Mutating a minibinder against the Barwin domain of pro-hevein

The target is the Barwin domain of pro-hevein from Hevea brasiliensis.

Target sequence: GSASNVLATYHLYNSQDHGWDLNAASAYCSTWDANKPYSWRSKYGWTAFCGPVGAHGQSSCGKCLSVTNTGTGAKTTVRIVDQCSNGGLDLDVNVFRQLDTDGKGYERGHITVNYQFVDCGD

Starting binder sequence: METPKEMIEFIEKEDGKDIEKKLEKIEELLKNVPSYSLEEKKEVLEAINIMFYPLELKDIPSEIYKLYQKLFKEIRNQ

Every structure and every change in binding described here is computed, not measured.

1. E46F, in the binder's third helix, is expected to leave binding about the same. Glu46 only grazes the target's Arg108, whereas phenylalanine rests against it, and binder Ile50 gains contact with target Tyr106. Aromatic rings often pair well with arginine, but no clear benefit follows, and the starting design remains the baseline.

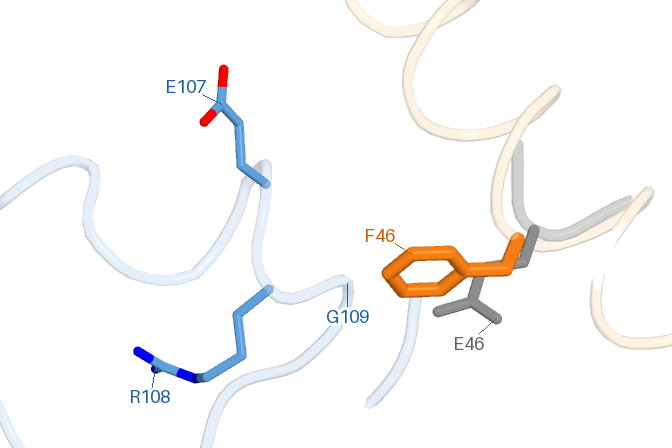
E46F beside target Glu107, Arg108 and Gly109, with the old side chain in gray, the new one in orange and target residues in blue. Dashes in these pictures mark polar contacts in a single prediction; some don't hold up in repeat predictions, and the text doesn't count them.

2. I50M/P54Q/L57K, spanning the third helix and the following loop, is expected to hurt. Met50, like isoleucine, only brushes the target. Gln54 gains a hydrogen bond to target Tyr106, but Lys57 gives up leucine's contacts with target Asn14, Asp17 and His18. No one mutation can be blamed, and all are dropped.

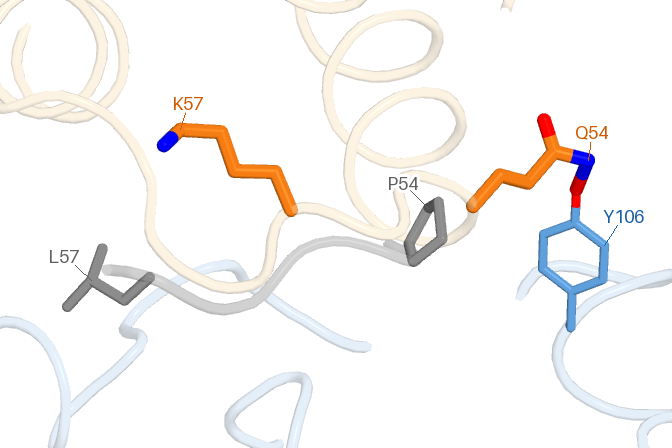
L57K and P54Q with target Tyr106, the old binder laid onto the new pose.

3. Y65I, in the fourth helix, is expected to hurt slightly. Tyr65 lies against the target's His18 and hydrogen-bonds to its Leu12 backbone. Isoleucine, shorter and without a hydroxyl, keeps neither contact, which probably explains the cost. Tyrosine stays.

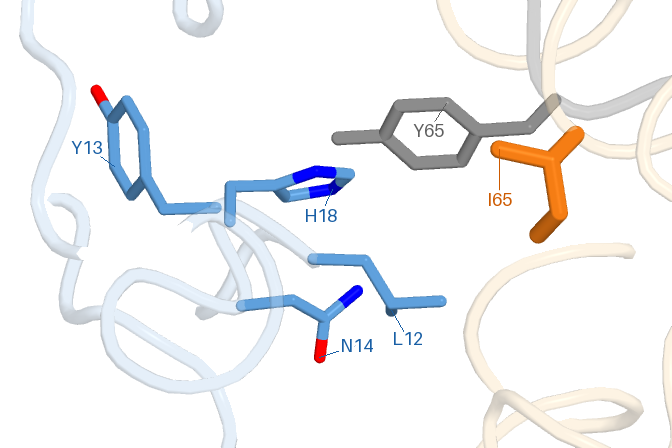
Y65I with target Leu12, Tyr13, Asn14 and His18.

4. M51L, in the third helix, is expected to make little difference. Neither hydrophobic side chain has a lasting contact with the target. The backbones of binder Asn49 and Ile50 gain hydrogen bonds to target Tyr10 without evident benefit, and the baseline stands.

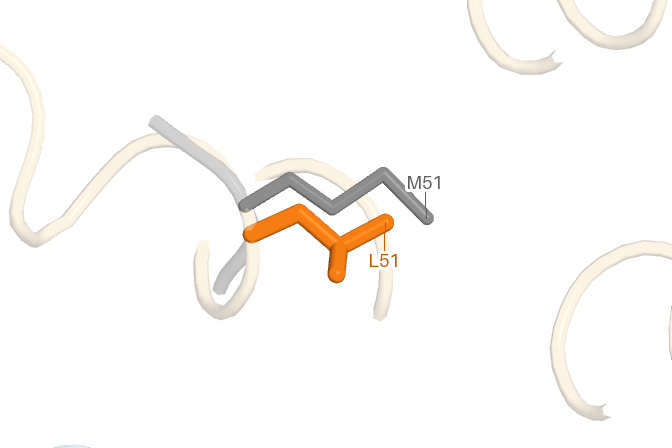
M51L, with no target residue close enough to be drawn.

5. N49V, also in the third helix, is expected to hurt greatly. Asn49 sits against target Tyr10, but with valine the binder cannot be placed reliably, so there are no new contacts to compare. A nonpolar, β-branched residue may suit this site or the helix poorly. Asparagine stays.

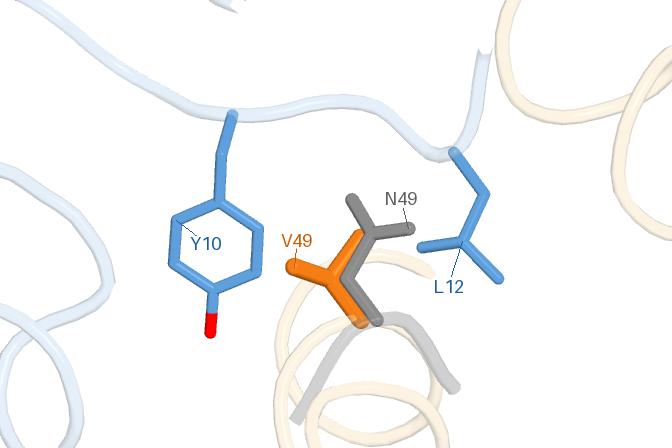
N49V with target Tyr10 and Leu12.

6. F72H, in the fourth helix, is expected to help greatly. Phe72 nestles against the target's His11 and Tyr13, and histidine keeps these contacts while adding a hydrogen bond to target Asp90. A flat ring bearing polar nitrogens seems to suit a site that is both aromatic and acidic. Nearby, binder Ile75 and Asn77 gain hydrogen bonds to target Ser85 and Gln83, respectively. This design becomes the baseline.

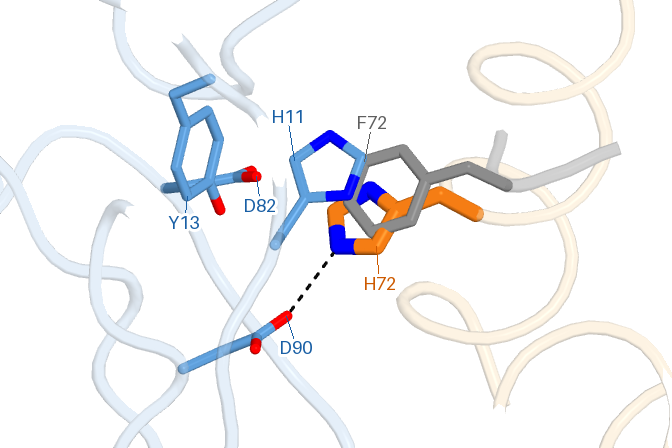
F72H among target His11, Tyr13, Asp82 and Asp90.

7. N49R is expected to hurt. In the baseline, Asn49 leans on target Tyr10 and hydrogen-bonds to its backbone. Arginine does the same and adds a salt bridge to target Asp90, so the contacts do not explain the loss. Taken with the valine result, this suggests a preference for a small polar residue, and Asn49 is retained.

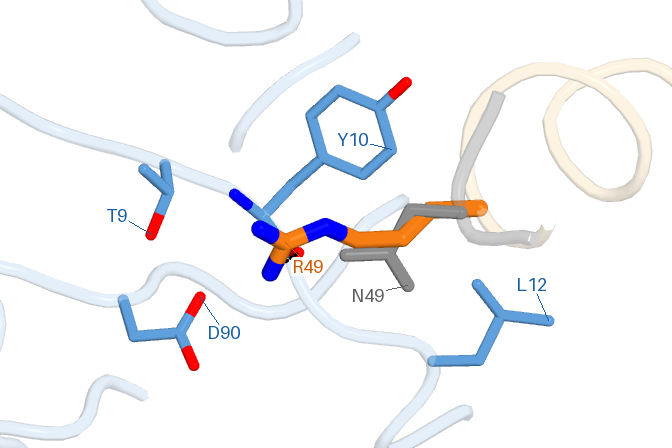
N49R with target Thr9, Tyr10, Leu12 and Asp90.

8. I60F, in the loop before the fourth helix, is expected to be roughly neutral. A glancing contact with target Leu12 gives way to one with His18, and the binder shifts. Its Leu55 and Leu57 gain contacts, while its Asn49 and Phe52 lose theirs with target Tyr10 and Leu12. These changes may cancel, and the mutation is not kept.

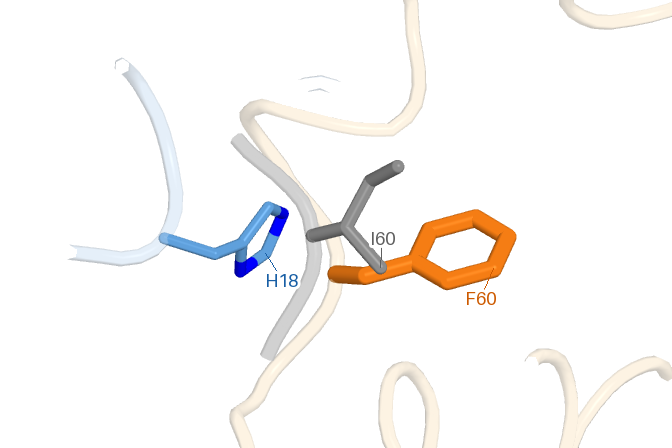
I60F with target His18, the old binder laid onto the new pose.

9. With H72N, the change is expected to hurt badly. Asparagine still meets target His11 but loses histidine's contact with Tyr13 and its hydrogen bond to Asp90. Polarity without the ring's reach and surface appears insufficient, so His72 stays.

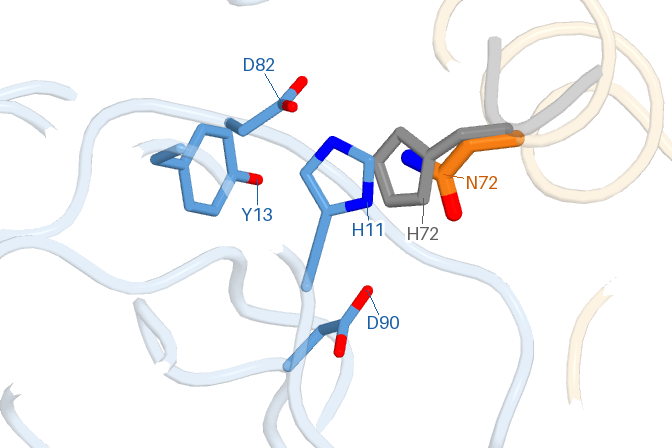
H72N with target His11, Tyr13, Asp82 and Asp90.

10. H72K is expected to hurt severely. Lysine keeps the contact with target His11 and forms a salt bridge with Asp90, but no longer lies against Tyr13. Pairing charges through a flexible chain apparently cannot replace the fit of a ring. The baseline is unchanged.

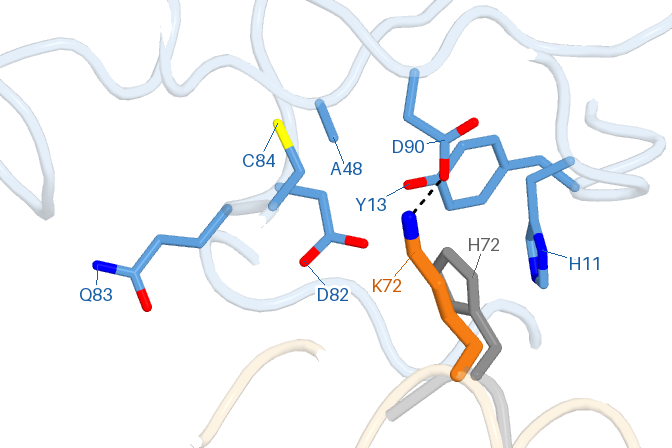
H72K with target His11, Tyr13, Ala48, Asp82, Gln83, Cys84 and Asp90.

11. E14I, in a loop early in the binder, is expected to help slightly. The mutation trades a negative charge for a hydrophobic side chain, but neither residue holds a contact with the target at this step, so the contacts leave the gain unexplained. Ile14 joins the baseline.

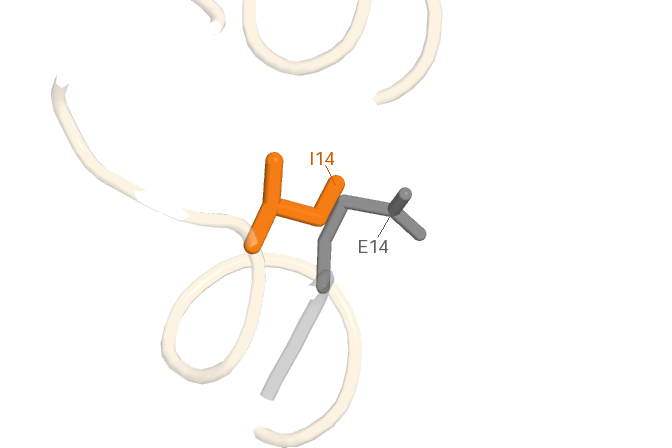
E14I, with no target residue near enough to be drawn.

12. H72L is expected to hurt a great deal. Leucine touches target His11, but loses the contact with Tyr13 and has no side-chain group to hydrogen-bond to Asp90. Hydrophobic bulk alone seems a poor substitute, and histidine remains.

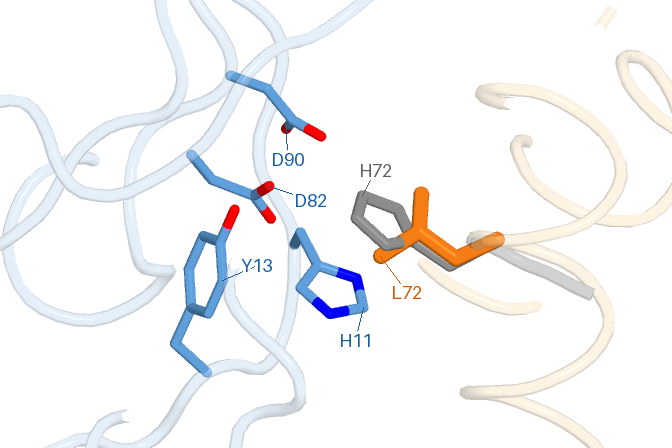
H72L with target His11, Tyr13, Asp82 and Asp90.

13. E46F, now on a baseline carrying Ile14 and His72, is expected to help slightly. Phenylalanine again turns a marginal contact with target Arg108 into a closer one. Binder Ile50 settles against target Tyr106 and Glu107, and binder Tyr65 gains a hydrogen bond to target His18. The mutation is kept, although its neutral result in step 1 suggests a benefit that is marginal or depends on the rest of the binder.

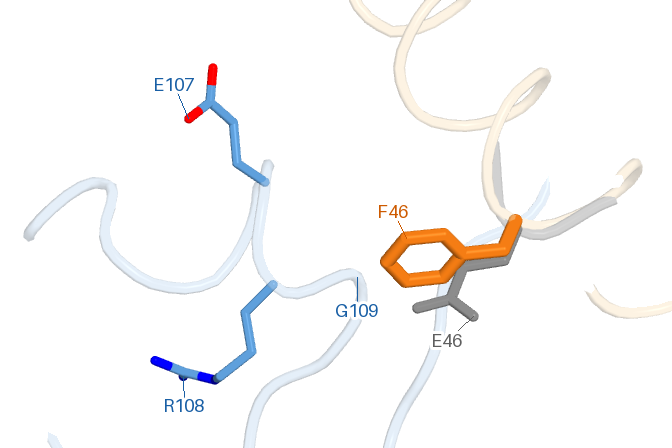
E46F with target Glu107, Arg108 and Gly109.

14. H72Y is expected to hurt greatly. Tyrosine contacts the target's His11 and Asp90 and hydrogen-bonds to its Tyr13 and Asp90, yet loses histidine's close packing with Tyr13. Binder Asn49 also loses its bond to the target's Tyr10 backbone. The side chain may be too long to seat as histidine does, and it is rejected.

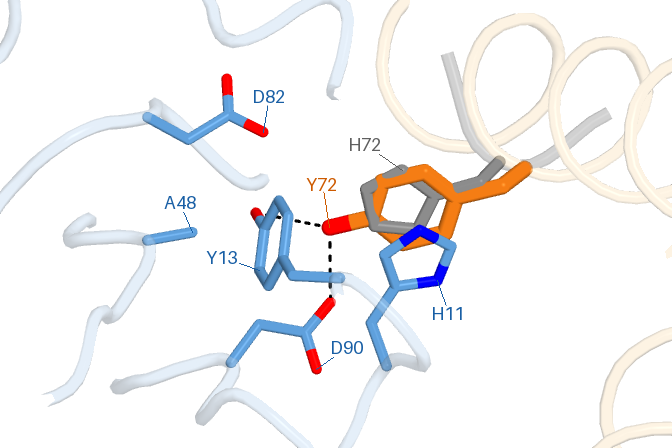
H72Y with target His11, Tyr13, Ala48, Asp82 and Asp90.

15. Together, K5E/L57Y/H72Y are expected to hurt. Position 5, in the binder's first helix, has no lasting target contact before or after. Tyr57 preserves leucine's contacts with target Asn14, Asp17 and His18, while Tyr72 again trades packing against target Tyr13 for a hydrogen bond. Step 14 makes H72Y the likely cause, though the other mutations are not tested alone. None is carried forward.

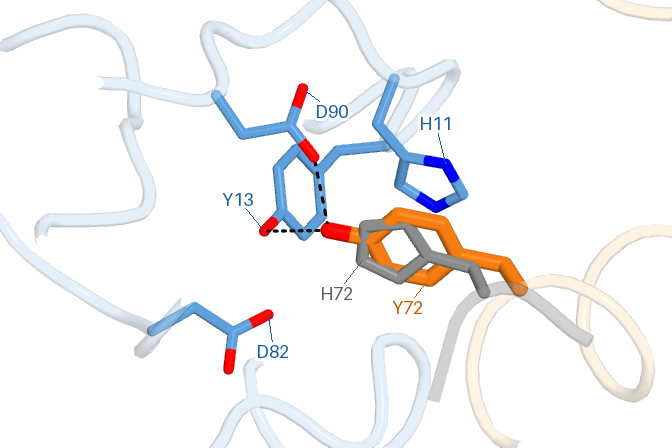
H72Y with target His11, Tyr13, Asp82 and Asp90.

16. The combination E40L/L45Y/L57K is expected to help. In the third helix, position 40 stays out of steady contact, while Tyr45 hydrogen-bonds to target His11, as leucine's side chain cannot. Of leucine's partners on the target, Lys57 keeps only Asp17, whose charge complements its own. Binder Ile14 now also rests against target Tyr106 and Glu107. The credit cannot be divided, and L57K also appears in the unfavorable set of step 2. All three mutations enter the baseline.

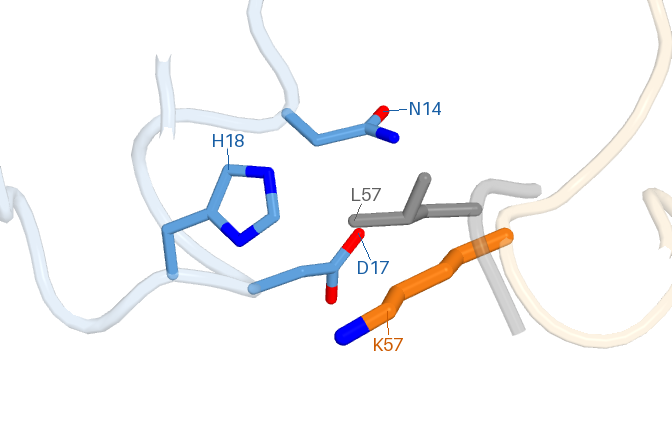
L57K with target Asn14, Asp17 and His18.

17. I14D is expected to hurt. Aspartate replaces isoleucine's packing against target Tyr106 and Glu107 with a hydrogen bond to Tyr106, and brings a negative charge close to Glu107. Binder Ile50 also loses its packing against Tyr106. Charge repulsion is a plausible cause, consistent with the slight gain on removing glutamate in step 11. Ile14 stays.

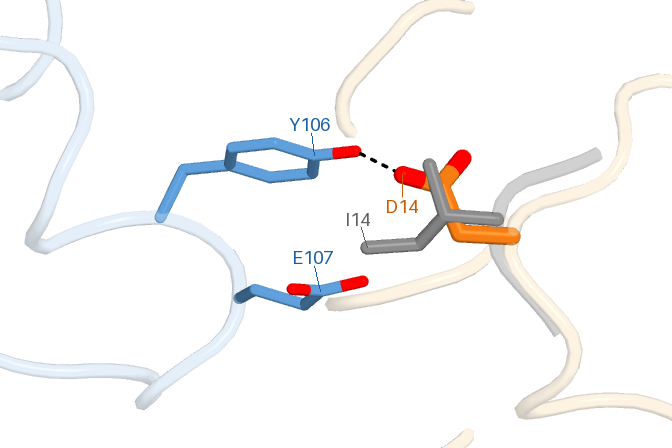
I14D with target Tyr106 and Glu107.

The best design is the baseline from step 16, which carries E14I/E40L/L45Y/E46F/L57K/F72H. It is predicted to bind far better than the starting design, and its interface is modelled with confidence.

Final binder sequence: METPKEMIEFIEKIDGKDIEKKLEKIEELLKNVPSYSLELKKEVYFAINIMFYPLEKKDIPSEIYKLYQKLHKEIRNQ

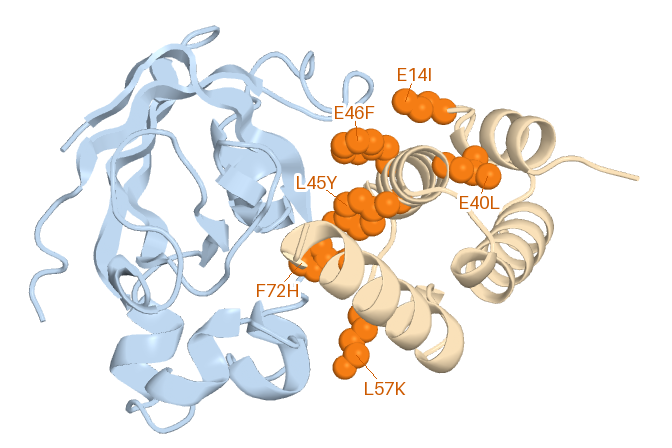
The final complex, with the target in pale blue, the binder in pale orange and side chains that differ from the start as orange spheres.

Above all, the predictions favor histidine at binder position 72. Of the residues tried, it alone packs against both His11 and Tyr13 of the target while bonding to Asp90. They also favor a small polar asparagine at 49 beside target Tyr10, a nonpolar residue at 14 near target Tyr106 and Glu107, and, more mildly, tyrosine at 65 and phenylalanine at 46. Binder Tyr45 and Lys57, facing target His11 and Asp17, are supported only as a set with Leu40.

Unmutated binder residues carry much of the remaining modelled interface, though their requirements are untested. Tyr53 lies among the target's Tyr10, Val93, Phe96, Arg97 and Tyr106, Phe52 and Tyr68 cover its Leu12, and Arg76 forms a salt bridge with its Asp82.

The predictions disfavor an acidic residue at binder position 14, valine or arginine at 49, and either a ringless side chain or a larger ring at 72. An added salt bridge or hydrogen bond is no assurance of better predicted binding, particularly when it costs existing packing.